# Shaping a minibinder against the phosphokinase PhnN

Let's begin with the surface our binder covers. On ribose 1,5-bisphosphate phosphokinase, PhnN, arginine-rich helices lie alongside strands bearing aromatic rings and loops offering hydrogen bonds.

Here is the target: MARLIYLMGPSGAGKDCLLSALRNATPQNRVVAHRYITRPADAGAENHVALSKQEFIQRAEQGLFALHWQAHQHCYAIGIEINLWLQHGLDVLVNGSRAYLPEAQRRYRHQLLPLCLTVSPAILAQRLRQRGRENSEQIDARLQRAQHYQQQLPSHCLQLCNDGELQHTLNQLQQLLTLDTPLSDPVEDKPCN

And here is our starting minibinder, 63 residues long: GYEDIVKDAVSLIANAKDAQEAFAGVDKYEKDVKKLNNGKPFTQEQNASLEGLEMEAELYEHQ

Here is the predicted structure of the unmutated complex.
């Protein structure tokens, strides 16, 4: 059964780079969904579909989003096209929100594969120092926030370590998805309750 | 209250000249909400705002 791979991870873990690399690799049985965001198209590193606030509201009212949420000044959404892709047997990767993981799990249940991109404190600190944009106290604050983020994830969330080269992370992801694919007689995964 | 905490963090990030100042706004938000909650966990709304503020601050890393 096709899976909705719900990618999460703390600031600085490399989610946008990973998703961009997956798009460029054009894997045969997977697609990376673009998020719809009310932020300009040229803002930041994410390859998103930019909508005005009014366009976002119109599409939400017309039922064109599978998932949507507001995070402060911007609205974020995943389009209903992912449902068609899942029906075609394609795994779908989405850049997800940890805060709204429970809504995604309620909607997709056992089709949802929550995945967290993690990074060790030492590597994250090294990456932040190499950027040279922050002082030591600010780097410490970001490290603590990333650690807190990872500690709050559900225990059933798969973890993907991004400490090394991106190609190694991609290889590890492929292995995780192959091992986690249901066999010919899949048993229904029941939520822990 | 919480609305003032959000407004303060938004103002700090919007007026930031670089990533250092932008992430100081995120840090202030987190500190202020921890104090408001008196040791209780962040709500879904508070976590969503933290995620959003971090994404706004990250934009300064790409300019």

Every structure and binding outcome we discuss is a computational estimate, and none has been measured.

At the start, the binder's helix 1 touches target His72, helix 2 meets target Arg142 and Arg145, and helix 3 supplies most of the remaining contacts. Each design mutates the running best, and we carry its mutations forward only if the prediction improves.

## 1. Leu53Tyr + Glu58Asn

In binder helix 3, Leu53 has no steady partner, while Glu58 hydrogen-bonds to target Ser11. Following these mutations, the binder is predicted to bind about as tightly as before, so we keep the start.

Tyr53 now rests on target His72, and Asn58 hydrogen-bonds to target Arg142. These gains may offset the lost serine contact.

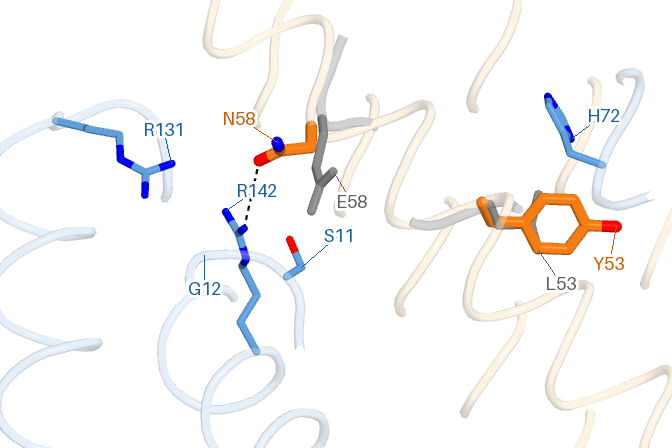
Leu53Tyr + Glu58Asn, with old side chains gray, new ones orange, and target residues, including Ser11, His72 and Arg142, blue. Throughout, dashed lines are the polar contacts of just the one model drawn; the description keeps to bonds found in a majority of the models.

## 2. Val26Ala + Glu51Gln

Val26, in helix 2, leans on target Arg145. Glu51, in helix 3, hydrogen-bonds to the target's Ser97 and the backbone of its Arg98 and Ala99. This form of the binder is predicted to grip more tightly and becomes the running best.

Ala26 has no steady contact, and Gln51 lies against target Tyr149. Elsewhere, binder Glu56 gains a hydrogen bond to target Tyr76, and binder Glu58 a salt bridge to target Arg142. The benefit may lie in that resettling, though we can't credit either mutation alone.

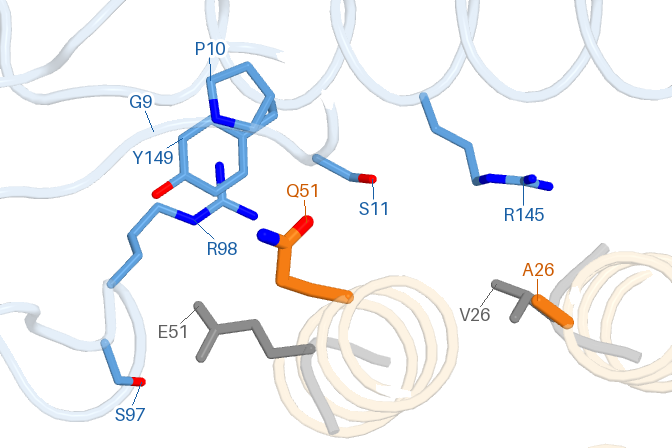
Val26Ala + Glu51Gln, with target Ser97, Arg98, Arg145 and Tyr149.

## 3. Gln20Asn + Phe23His

In helix 2, the backbone of Gln20 hydrogen-bonds to target Gln138, and Phe23 sits against target Glu134 and Arg142. The prediction places this pair far below the running best.

No reliable binding arrangement emerges. Perhaps the smaller, more polar histidine replaces the phenyl ring poorly, but Asn20 could also contribute.

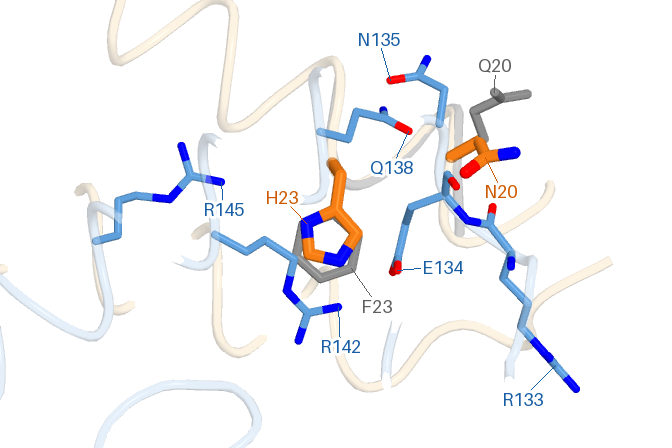
Gln20Asn + Phe23His laid onto the earlier pose, with target Glu134, Gln138 and Arg142.

## 4. Val10Tyr + Glu54Asp

Val10, in helix 1, touches target His72 and Gln73. Glu54, in helix 3, touches target Ser11 and salt-bridges to target Arg145. Together, the mutations are expected to make the binder less potent at binding.

Asp54 keeps those partners, and Tyr10 hydrogen-bonds to the backbone of target His72. But binder Ser49 and Leu53 lose that histidine, so the bulky tyrosine may be displacing its neighbours.

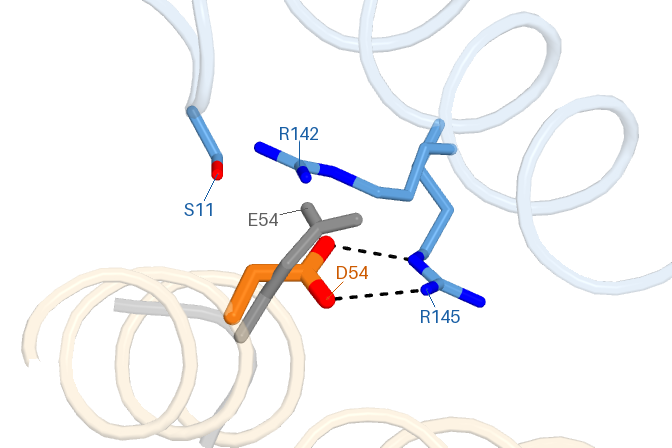
Glu54Asp, with target Ser11, Arg142 and Arg145.

## 5. Gln51Met

We return to Gln51 in helix 3, which lies against target Tyr149. With methionine there, the binder is predicted to bind far less tightly.

The complex can't be modelled with confidence. Glutamate and glutamine both have polar tips, so we might infer that this site wants a side chain able to hydrogen-bond.

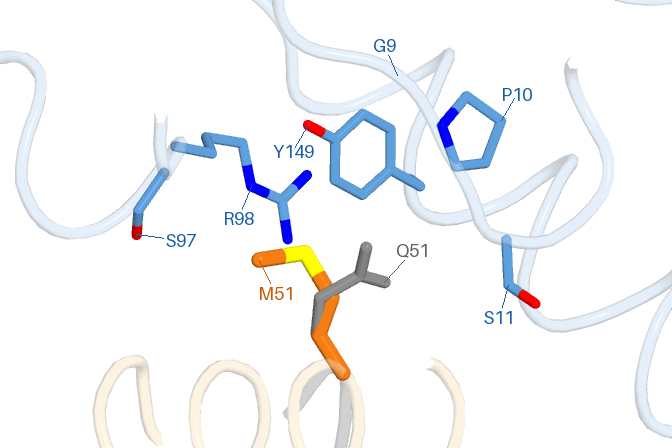
Gln51Met laid onto the earlier pose, with target Ser97, Arg98 and Tyr149.

## 6. Phe23His + Glu58Thr

Binder Phe23 rests on target Glu134 and Arg142, while binder Glu58 engages the target's Ser11, Gly12 backbone and Arg142. This form has a far weaker predicted grip.

Its placement is uncertain. Both designs containing His23 fare badly, which casts suspicion on it, although threonine may also be too short to reach the glutamate's partners.

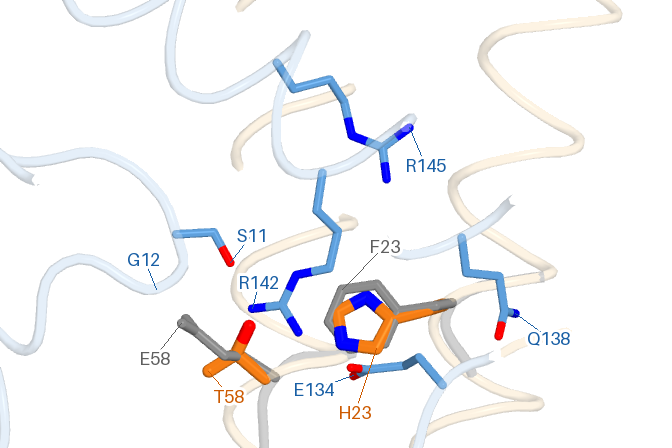
Phe23His + Glu58Thr laid onto the earlier pose, with target Ser11, Gly12 and Arg142.

## 7. Leu50Met + Leu53Arg

Now take two leucines in helix 3: Leu50 touches target Arg145, and Leu53 target His72. Computation puts this design far below the running best.

We have no dependable contacts to read. An added positive charge may suit this arginine-rich surface poorly, but we can't separate its effect from the methionine's.

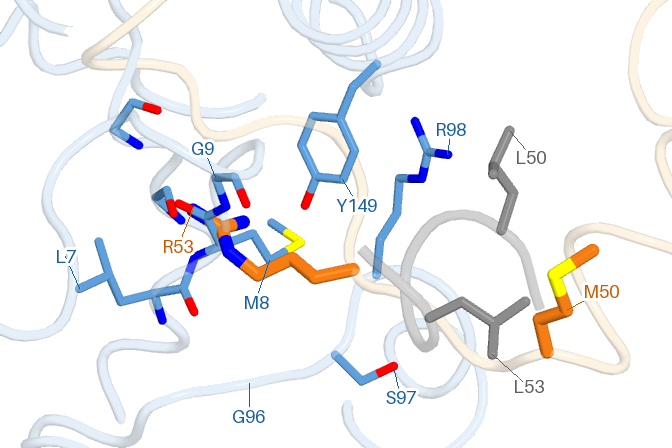
Leu50Met + Leu53Arg laid onto the earlier pose, with target Ser97, Arg98 and Tyr149.

## 8. Asn47Asp + Glu56Leu

Along helix 3, Asn47 grazes target His148, while Glu56 salt-bridges to target Arg39 and hydrogen-bonds to target Tyr76. These mutations are predicted to leave a far less potent binder.

It finds no convincing position on the target. Leucine can make neither of the glutamate's polar interactions, a plausible cost, though Asp47 may share the blame.

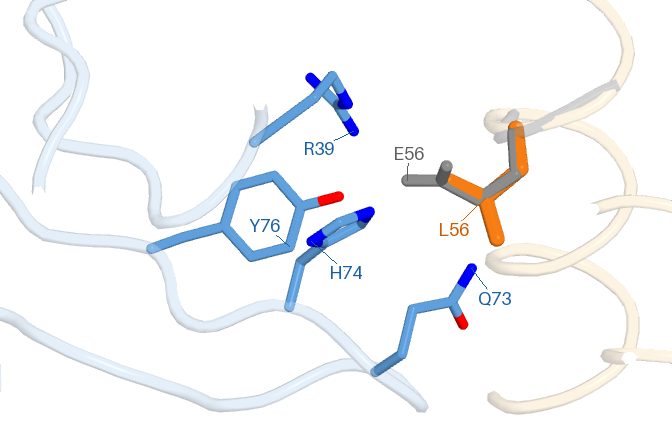
Glu56Leu laid onto the earlier pose, with target Arg39, His74 and Tyr76.

## 9. Glu30Tyr

Glu30, in helix 2, forms a salt bridge with target Arg145. Following Glu30Tyr, the binder is expected to bind more tightly, and we carry the mutation forward.

The ring lies across target Gln144, Arg145 and His148. Binder Phe42 also meets that histidine, and binder Asn47 hydrogen-bonds to target His148 and Gln152. Broader packing probably outweighs the lost charge pair.

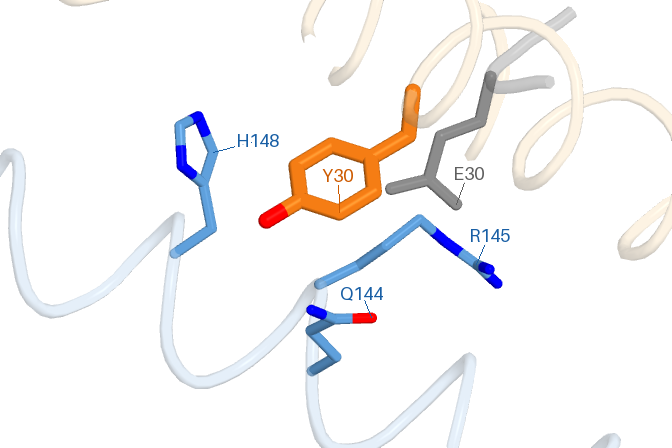
Glu30Tyr, with target Gln144, Arg145 and His148.

## 10. Phe23Trp

Here we enlarge the helix 2 ring that rests on target Arg142. The Phe23Trp form is predicted to grip far less tightly.

Tryptophan keeps the arginine contact, but binder Glu54 and Glu58 both lose target Ser11. The extra bulk may push helix 3 away from that loop.

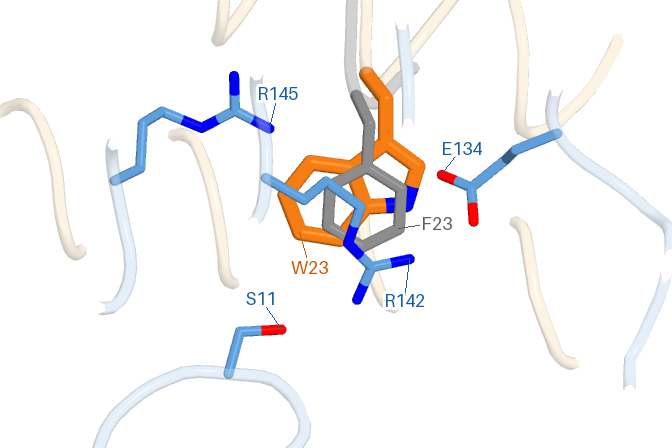
Phe23Trp, with target Ser11, Glu134 and Arg142.

## 11. Glu56Lys + Leu59Ile

Late in helix 3, Glu56 now hydrogen-bonds to target His74, and Leu59 leans on target Arg39. The prediction ranks this pair below the running best.

Ile59 keeps the arginine and adds target Gly44, whereas Lys56 only brushes target His72, Gln73 and His74. The lost hydrogen bond and reversed charge seem the likelier cause.

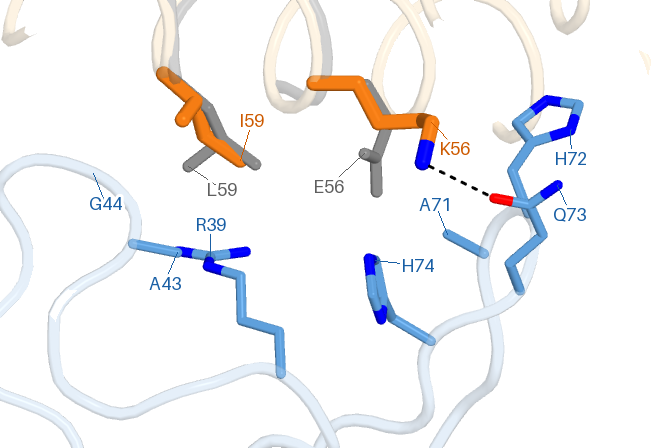
Glu56Lys + Leu59Ile, with target Arg39, Gly44 and His74.

## 12. Leu53Tyr + Glu61Tyr

Binder Leu53 touches target His72, and Glu61, in the binder's tail, salt-bridges to target Arg131 and Arg142. The two tyrosines are expected to make binding far less potent.

Tyr53 stays on the histidine and Tyr61 hydrogen-bonds to target Arg131, Glu134 and Arg142, but the binder shifts. Since design 1 tolerates Tyr53, we suspect the missing salt bridges.

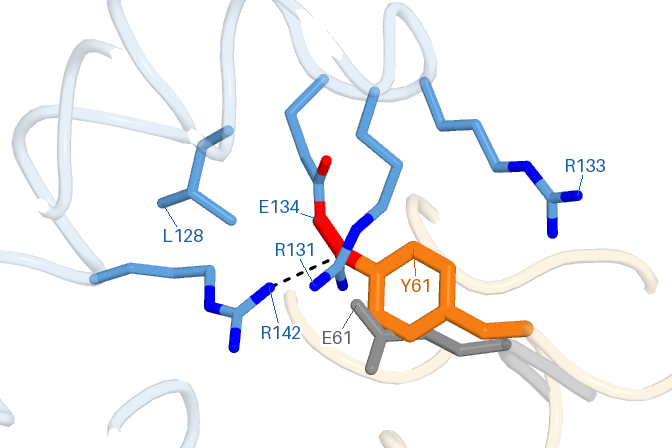
Glu61Tyr, with target Arg131, Glu134 and Arg142.

## 13. Glu58Arg

Next we reverse the charge of Glu58, the helix 3 residue hydrogen-bonded to target Ser11. Following this mutation, predicted binding is far weaker.

No trustworthy complex forms in the model. A long, positive side chain probably fits poorly beside this loop and the target's nearby arginines.

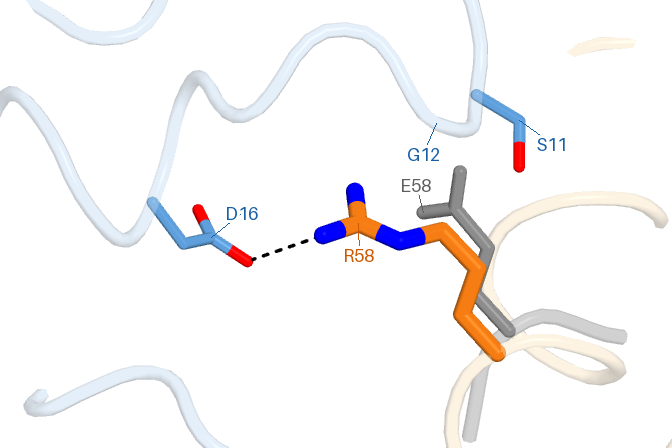
Glu58Arg laid onto the earlier pose, with target Ser11, Gly12 and Asp16.

## 14. Val10Ile + Met55Arg

Val10, in helix 1, touches target His72, and Met55, in helix 3, target Tyr76. This form is predicted to grip about as tightly, so the running best stands.

Ile10 preserves its contact. Arg55 salt-bridges to target Asp16 and Glu46 but also approaches target Arg35 and Arg39, so attraction and repulsion may cancel.

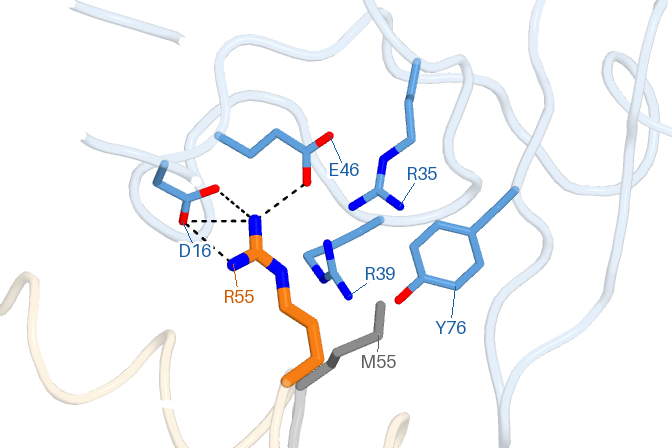
Met55Arg, with target Asp16, Arg35, Arg39 and Glu46.

## 15. Glu58Gly + His62Trp

Binder Glu58 holds target Ser11, while His62, in the tail, lies on target Gly44 and Ala45. The calculation places this design far below the running best.

We can't say where it sits. Glycine removes the hydrogen-bonding side chain and may loosen helix 3, though the tryptophan's part is unresolved.

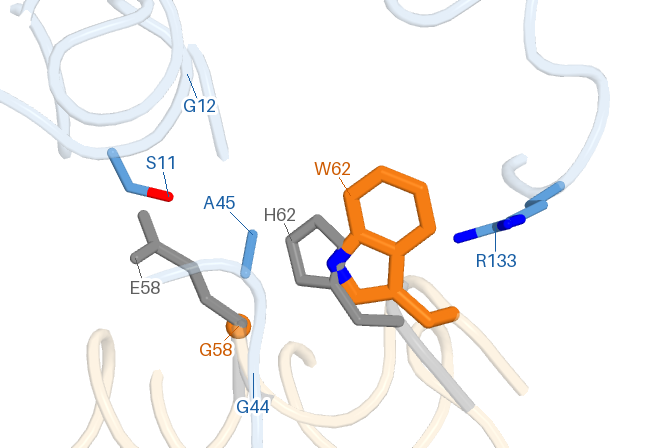
Glu58Gly + His62Trp laid onto the earlier pose, with target Ser11, Gly44 and Ala45.

## 16. Ala48Asp + Gln51Glu

In helix 3, Ala48 just reaches target Ala99, and Gln51 rests on target Tyr149. These mutations are predicted to render the binder more potent at binding, and we keep both.

Asp48 salt-bridges to target Arg98. The restored Glu51 hydrogen-bonds to the target's Ser97 and Tyr149 and the backbone of its Arg98 and Ala99. Both acids plausibly suit this donor-rich patch, which cautions us against crediting glutamine for design 2.

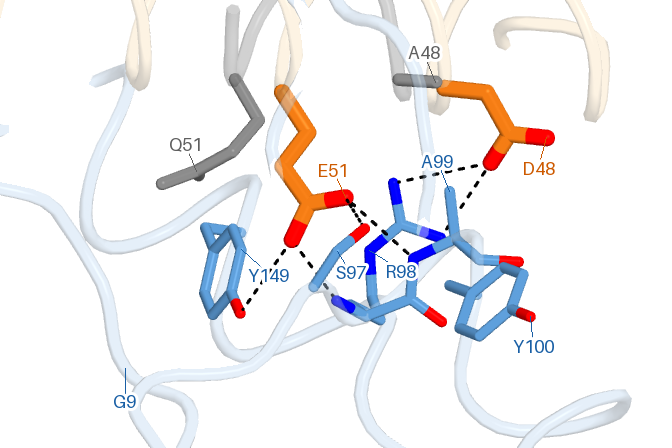
Ala48Asp + Gln51Glu, with target Ser97, Arg98, Ala99 and Tyr149.

## 17. Leu53Val + His62Tyr

Leu53, in helix 3, touches target His72, and the tail's His62 now only skims target Asn193. Following these mutations, the binder is expected to bind about as tightly, so neither is kept.

Val53 retains the histidine, and Tyr62 settles on target Gly44 and Ala45. The contacts don't explain why that added packing brings no gain.

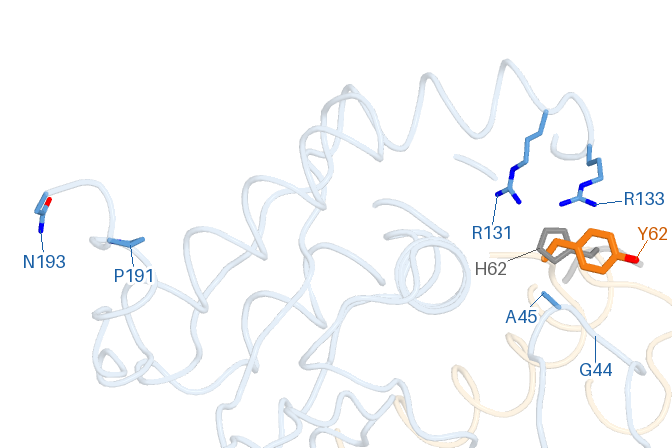
His62Tyr, with target Gly44, Ala45 and Asn193.

## What this target wants

Our overall best is design 16, predicted to bind far better than the start. It carries Val26Ala + Glu30Tyr + Ala48Asp, with position 51 back at glutamate.

Here is its sequence: GYEDIVKDAVSLIANAKDAQEAFAGADKYYKDVKKLNNGKPFTQEQNDSLEGLEMEAELYEHQ

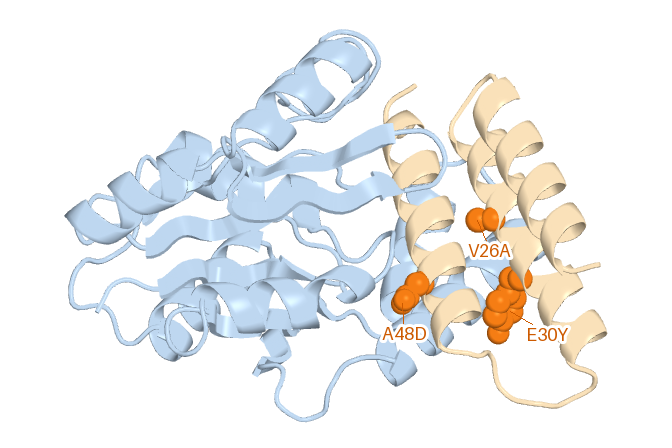
The whole final complex, with the target pale blue, the binder pale orange, and side chains that differ from the start as orange spheres.

The predictions favor binder acids facing the target's basic residues: Asp27 and Glu54 at Arg145, Asp48 at Arg98, Glu58 at Lys15 beside Ser11, and Glu61 at Arg142. They also favor hydrogen-bonding glutamates at binder positions 51, for target Ser97 and Tyr149, and 56, for target His74 and Tyr76.

For packing, they favor binder Tyr30 across target Arg145 and His148, and binder Phe23 against target Arg142. Modest hydrophobic side chains at binder positions 10 and 53 suit target His72, with some latitude.

They argue most directly against tryptophan at binder position 23, methionine at 51 and arginine at 58. With less certainty, because the mutations come in pairs, they also discourage histidine at 23, glycine or threonine at 58, and giving up the acids at 56 and 61.